Client: The target is a DUF336-domain-containing protein from Mucorales.

Target sequence: MAVQEAQKLLEKIEEQEQRLQFDTFSSQDALEIGQLILKHVQNDHGNRPVAIDITANGMCVFRFAMDGTSPDNEAWIKRKSNTVNRFRHSSYWMGNSLIVKGRTLEQGSFISEYDYATHGGSFPLHVKNVGMIGTITVTGLKQWEDHGVIVASLEEYLTSK

Starting nanobody, numbered sequentially: QVQLVESGGGLVQTGDSLRLSCAASGRTSSLDSMGWFRQAPGKERELVAAILFETESEYYADFAKGRFTISRDNAKNMLYLRMSSLKPEDTAVYYCAAGDREDIDLSPSGFNYWGQGTQVTVSS

In silico complex, binder last:
């Protein structure tokens, strides 16, 4: 049951990662996506507190932490984004791939969960014909909700652009 | 703490349809699953249908497949069970259940919160 559920998620996440990519990217895009994430948290998740980071080309281009978040959320941002930067897949993809393979992060890649989180909530920032240039990270909700609010925001933004 | 309140039960005739509702209140943001169970006199509580929030996967007992539909309205914190083609053997107390566990377990022990139940009686 757990492996079957994870396989369904992997197929969905892979489709999202292939489709939700930018033609071009600037700091203005980051600002607008960050604001869309906050809108979706308000509308769809009861305005529960989140922290958001968008990092492109090694630089934070958007960061916001709602009241009710803490320094623990800063650690979650770092650990989730480390996973995306290393494996070039969303942190949600990585967590489900480990379930399907029956492995822990330490067993498969010889790295520590102190530095890498495989929970949903960090997503590759991809520019077509360039590759991955950064990450979009959310922490504070259930892991599928952290991932889902990023995806919903990208779907809205990229179809309106 | 999560509270669950069922409604929509009653007396109906064979072949009728009925919609059960379950209102969830309290700390519902912690939930990862909800489902319906039933218990007929002298029988054990059994799964009718469940939904996993992460994947939106729906699971049905064999007797429910093709006749019952589970659904959820997340914005209203409501769970529904639409029952059609009802038979006398569907007579039971129907319970709403919710879980906040990480493991997938659709037995009664996999659910932490329970409603008081609503009686469904299907006459010939």
């Amino acid at each position: 049951m757990a492996v079957q559920e994870a396989q369904k998620l992997l197929e969905k996440i892979e489709e999202q990662e292939q489709r939700l990519q930018f033609d071009t990217f600037s700091s203005q895009d980051a600002l607008e996506i960050g604001q869309l994430i906050l809108k979706h948290v308000q509308n769809d998740h009861g305005n529960r507190p989140v922290a958001i980071d968008i990092t492109a080309n090694g630089m934070c281009v958007f960061r916001f932490a709602m009241d009710g978040t803490s320094p623990d959320n800063e650690a979650w941002i770092k650990r989730k984004s480390n996973t995306v930067n290393r494996f070039r897949h969303s942190s949600y993809w990585m967590g489900n791939s480990l379930i399907v393979k029956g492995r822990t992060l330490e067993q498969g890649s010889f790295i520590s969960e102190y530095d890498y989180a495989t929970h949903g909530g960090s997503f590759p920032l991809h520019v077509k014909n360039v590759g991955m240039i950064g990450t979009i990270t959310v922490t504070g909700l259930k892991q599928w909700e952290d991932h889902g609010v990023i995806v919903a925001s990208l779907e809205e933004y990229l179809t309106s652009k | 703490q999560v509270q669950l309140v069922e409604s929509g039960g009653g007396l109906v005739q064979t072949g009728d349809s009925l919609r059960l509702s379950c209102a969830a209140s309290g700390r519902t943001s912690s939930l990862d699953s909800m489902g319906w169970f039933r218990q007929a006199p002298g029988k054990e509580r059994e799964l009718v249908a469940a939904i996993l929030f992460e994947t939106e996967s729906e699971y049905y007992a064999d007797f429910a497949k093709g006749r019952f539909t589970i659904s959820r309205d997340n914005a209203k914190n409501m769970l529904y069970l639409r029952m059609s083609s009802l038979k006398p053997e569907d007579t039971a107390v129907y319970y709403c259940a919710a879980g906040d566990r990480e493991d997938i377990d659709l037995s009664p022990s996999g659910f932490n919160y329970w409603g008081q139940g609503t009686q469904v009686t299907v006459s010939s």

Consultant: All structures and binding outcomes here come from computer prediction rather than measurement.

Client: What does F53W/T55I do in the binder's CDR2?

Consultant: Predicted binding is much weaker, with no reliable pose. Phe53 only grazes the target's Trp144, while Thr55 hydrogen-bonds to the target's Glu5 and rests against Leu9. Isoleucine lacks the hydroxyl for that bond and tryptophan adds bulk, so either swap could be responsible.

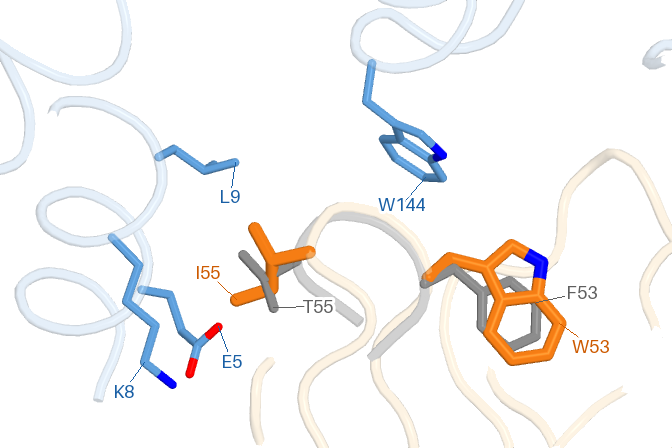
F53W/T55I overlaid on the baseline pose near target Glu5, Lys8, Leu9 and Trp144, with old side chains gray, new ones orange and target residues blue. Dashes in these pictures mark polar contacts in a single prediction; the text goes by what most predictions agree on, which may be fewer bonds.

Client: And D32E/L106V?

Consultant: This mutant is predicted to bind far more weakly and cannot be placed with confidence. In the baseline, CDR1's Asp32 lies against the target's Trp144, and CDR3's Leu106 against its Met1. Lengthening one and shortening the other may spoil the fit, but their effects can't be separated.

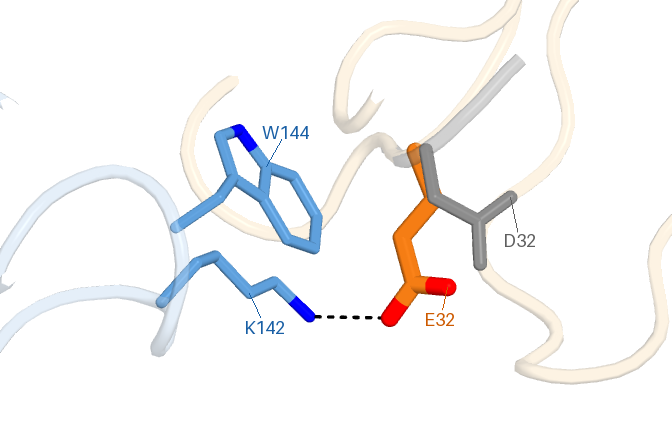
D32E beside target Lys142 and Trp144.

Client: What about S57T in CDR2?

Consultant: Predicted binding is sharply reduced, again without a trustworthy pose. Ser57 hydrogen-bonds to Glu5 and Lys8 on a target helix. Threonine keeps the hydroxyl, so its extra methyl may crowd the site or turn that hydroxyl away.

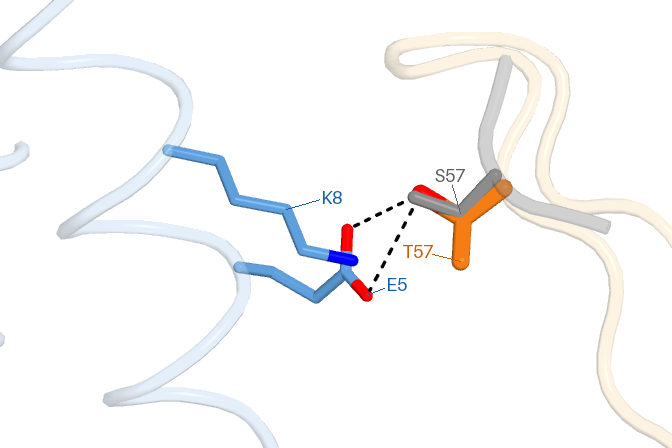
S57T beside target Glu5 and Lys8.

Client: How does D32Y fare?

Consultant: Predicted binding is stronger, making this the baseline. Tyr32 keeps the contact with the target's Trp144 and also reaches Lys142, to which the binder's Ser29 gains a backbone hydrogen bond. The broader contact probably helps, as may removing an acid from beside the tryptophan.

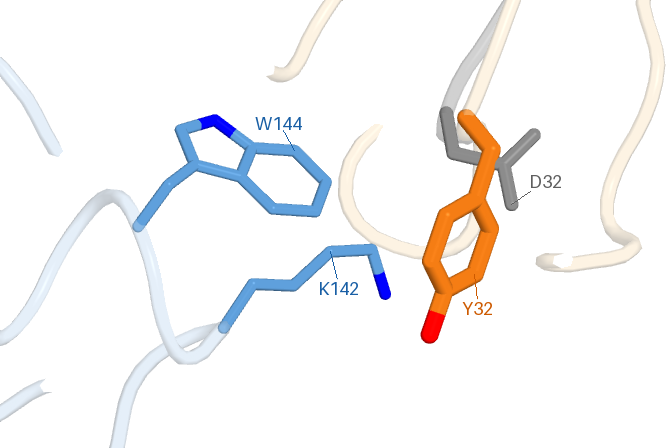
D32Y beside target Lys142 and Trp144.

Client: What happens with S30W/E54L?

Consultant: It is predicted to bind much more weakly. In a shifted pose, CDR1's Trp30 meets the target's His45 and Arg48, where serine only brushed Lys142. CDR2's Leu54 still touches the target's Leu9 and Trp144 but loses glutamate's hydrogen bond to Tyr92. The binder's Ser29 and Tyr32 also let go of Lys142. The new contacts apparently don't repay these losses, though neither swap is isolated.

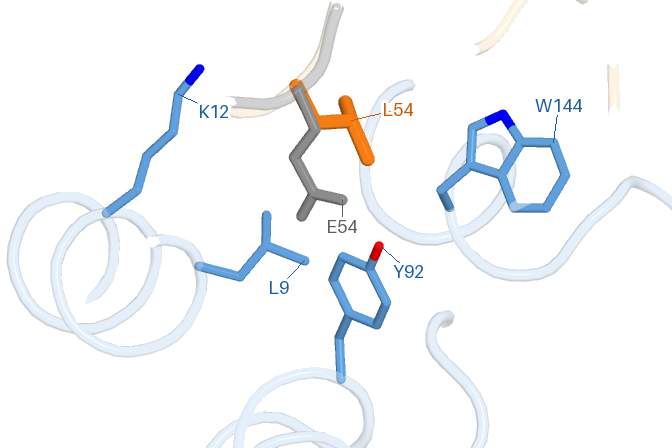
E54L near target Leu9, Lys12, Tyr92 and Trp144, with the old binder overlaid on the new pose.

Client: And S29Y in CDR1?

Consultant: Predicted binding is greatly reduced, and no dependable pose emerges. Ser29 sits against the target's Arg48, with a backbone hydrogen bond to Lys142. A large ring may not fit this particular arrangement of the loops.

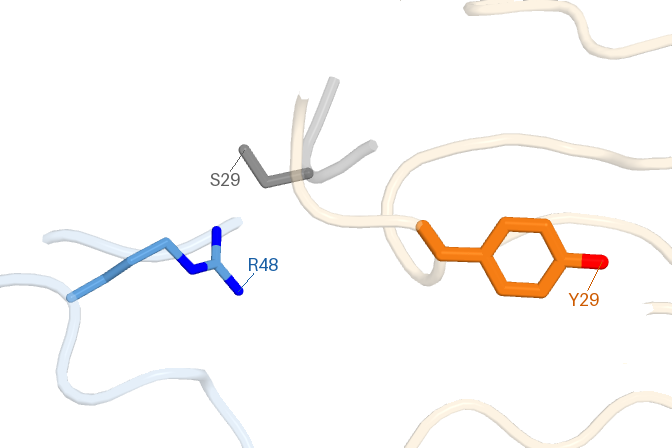
S29Y overlaid on the baseline pose beside target Arg48.

Client: What does L52I do in CDR2?

Consultant: Predicted binding is improved, and the swap is kept. Leucine rests on the target's Glu5, whereas isoleucine hardly reaches it, so direct contact doesn't explain the gain. The pose moves: the binder's Ser29 now hydrogen-bonds to the target's Arg48, while Ser29 and Tyr32 leave Lys142. Branching nearer the backbone may seat the loops differently.

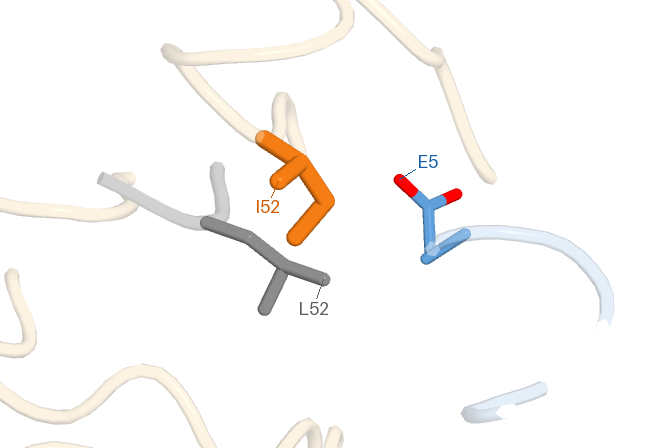
L52I beside target Glu5.

Client: How about S29R?

Consultant: The mutant is predicted to bind more weakly. Arg29 forms a salt bridge with the target's Asp44, but gives up serine's hydrogen bond to Arg48 and brings positive charge near that arginine. The binder's Glu54 also slips off the target's Trp144. The salt bridge seems insufficient compensation.

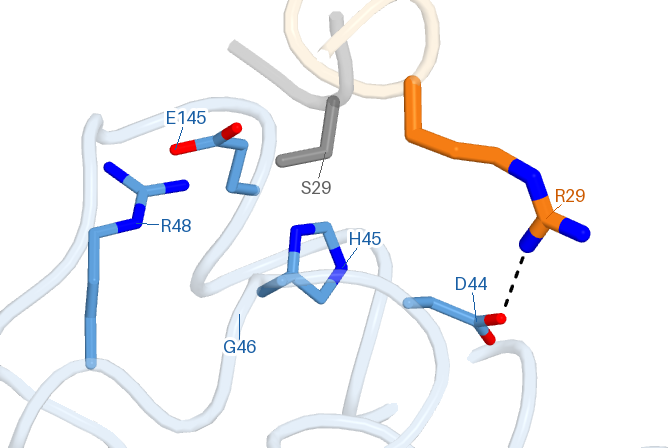
S29R among target Asp44, His45, Gly46, Arg48 and Glu145.

Client: And S29Y/I52V?

Consultant: Predicted binding is stronger, so both swaps enter the baseline. Tyr29 trades the hydrogen bond for packing along the target's His45, Gly46 and Arg48, and Val52 restores contact with Glu5. The binder's Ser30 gains hydrogen bonds to the target's Arg48 and Glu145, and its Glu54 pairs with Lys12. This mutant differs from the earlier S29Y mutant only in having valine rather than leucine at 52, so tolerance for the ring appears to depend on CDR2.

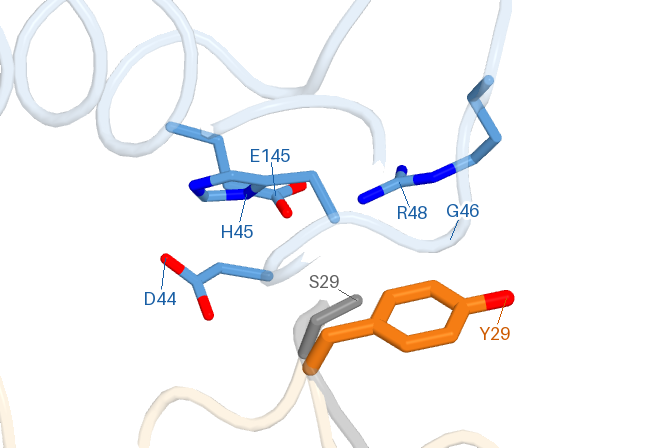
S29Y among target Asp44, His45, Gly46, Arg48 and Glu145.

Client: What comes of Y29I/L31Y, both in CDR1?

Consultant: Predicted binding is far weaker. Ile29 holds no consistent contact where tyrosine had a broad one. Tyr31 reaches the target's Asp44 and His45, whereas leucine just skimmed Trp144. But the pose shifts, Ser30 loses its bonds to the target's Arg48 and Glu145, and Tyr32 leaves Trp144. Either swap could be displacing the loop.

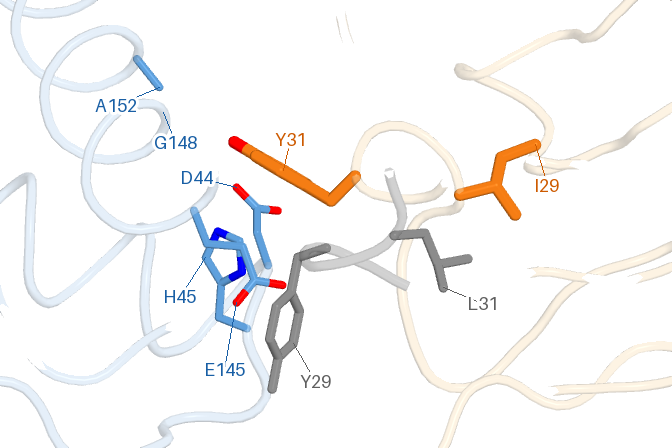
Y29I/L31Y near target Asp44, His45, Glu145, Gly148 and Ala152, with the old binder overlaid on the new pose.

Client: What about Y29S/Y32R?

Consultant: This one is predicted to bind more tightly and becomes the baseline. The restored Ser29 touches the target's His45 and hydrogen-bonds to Arg48, Glu145 and the backbone of Asp44. Arg32 lies against the target's Trp144, as tyrosine did, and adds a hydrogen bond to Tyr92. The binder's Ser30 gains a backbone bond to Trp144, although Glu54 loses its salt bridge with the target's Lys12. The richer polar network plausibly explains the gain, with credit belonging to the pair.

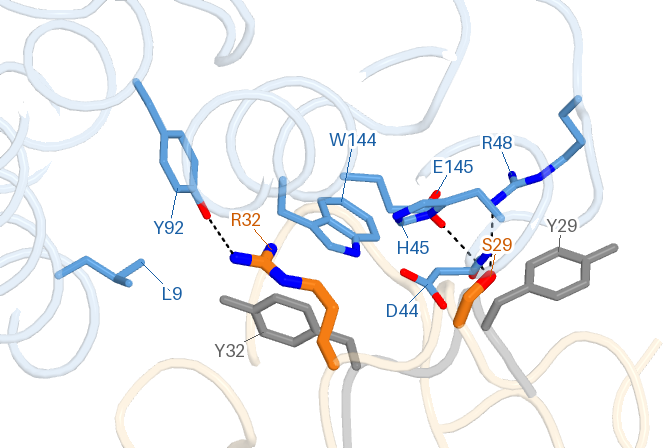
Y29S/Y32R among target Leu9, Asp44, His45, Arg48, Tyr92, Trp144 and Glu145.

Client: How does S29R do on this baseline?

Consultant: Predicted binding is much reduced. Arginine again pairs with the target's Asp44, but serine's hydrogen bonds go, as does the neighboring Ser30's bond to the target's Arg48. One salt bridge looks a poor exchange for that network.

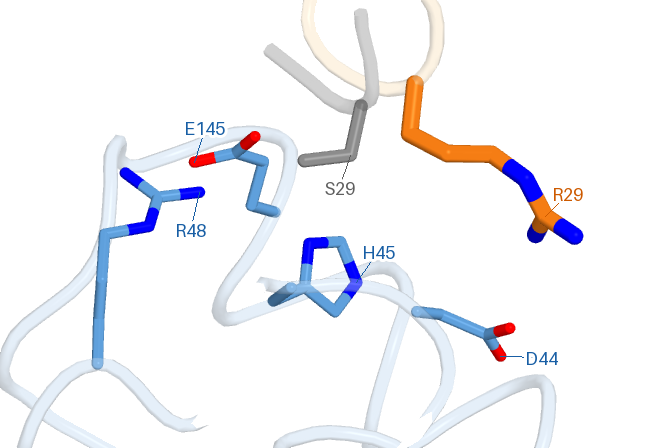
S29R among target Asp44, His45, Arg48 and Glu145.

Client: And S29D/S30K?

Consultant: The mutant is predicted to bind far more weakly. Asp29 makes a salt bridge with the target's Arg48 but sits near the like-charged Glu145. Lys30 scarcely contacts Glu145, losing the bonds serine made to it, Arg48 and Trp144. With both charges on this target patch, neutral hydroxyls probably suit it better, since they can donate and accept hydrogen bonds. Neither swap can be blamed alone.

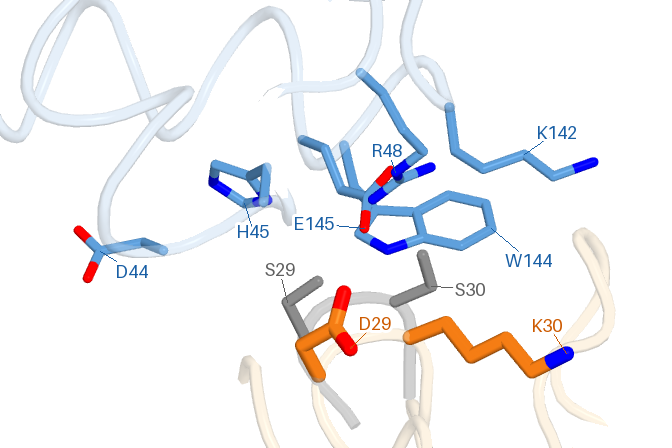
S29D/S30K among target Asp44, His45, Arg48, Lys142, Trp144 and Glu145.

Client: What does S57Y give?

Consultant: Predicted binding is weaker. Tyr57 leans on the target's Lys8 but loses serine's hydrogen bonds to Glu5 and Lys8. The binder's Tyr59 picks up a bond to Lys8, yet Val52 and Thr55 lose interactions with Glu5. Together with S57T, this suggests the position needs a very small side chain.

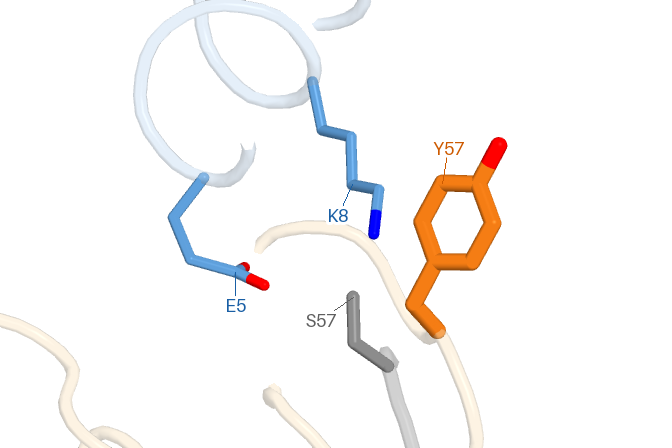
S57Y beside target Glu5 and Lys8.

Client: And R32F?

Consultant: Predicted binding is greatly reduced. Phenylalanine still contacts the target's Trp144 but cannot hydrogen-bond to Tyr92, and the binder's Ser30 loses its bonds to Arg48, Trp144 and Glu145. Covering the tryptophan seems not to be enough here; arginine's polar tip may also help position CDR1.

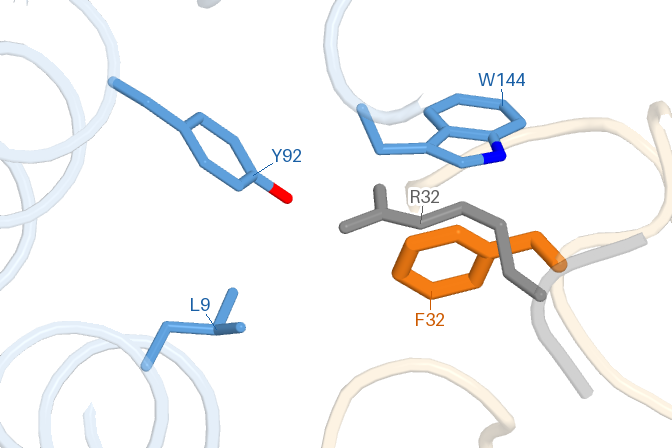
R32F beside target Leu9, Tyr92 and Trp144.

Client: Which design comes out best overall?

Consultant: The baseline from Y29S/Y32R, whose net changes from the start are just D32R/L52V. It is predicted to bind much more tightly than the starting nanobody, with a confidently modelled interface.

Final sequence: QVQLVESGGGLVQTGDSLRLSCAASGRTSSLRSMGWFRQAPGKERELVAAIVFETESEYYADFAKGRFTISRDNAKNMLYLRMSSLKPEDTAVYYCAAGDREDIDLSPSGFNYWGQGTQVTVSS

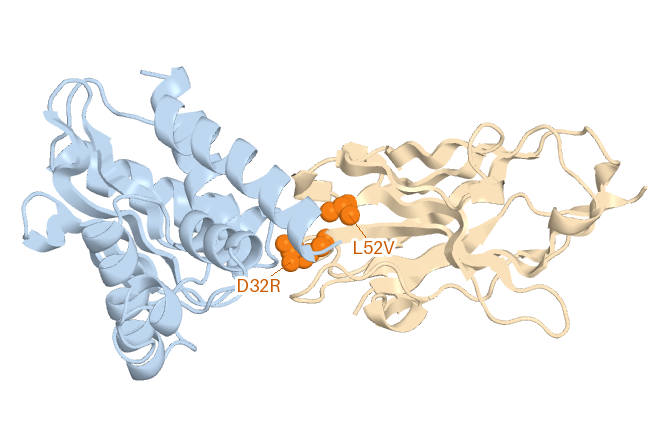
The whole final complex, with the target pale blue, the binder pale orange and side chains that differ from the start as orange spheres.

Client: So what does this target want from a binder?

Consultant: In CDR1, the predictions favor small hydroxyl side chains at 29 and 30, bonding to the target's Arg48 and Glu145, though Tyr29 is workable alongside Val52. At 32 they favor arginine, which both covers the target's Trp144 and bonds to Tyr92.

In CDR2, they favor a branched residue such as valine at 52 and serine at 57. The binder's Thr55, Ser57 and Tyr59 hydrogen-bond to the target's Glu5, and its Glu54 to Tyr92, while CDR3's Leu106 covers the target's Met1. Of these, only Ser57 is swapped alone, so the case for the others is less direct.

The predictions argue against arginine at 29, charges at both 29 and 30, phenylalanine in place of Arg32, and extra bulk at 57. Above all, they disfavor buying one new salt bridge or packing contact at the price of several hydrogen bonds.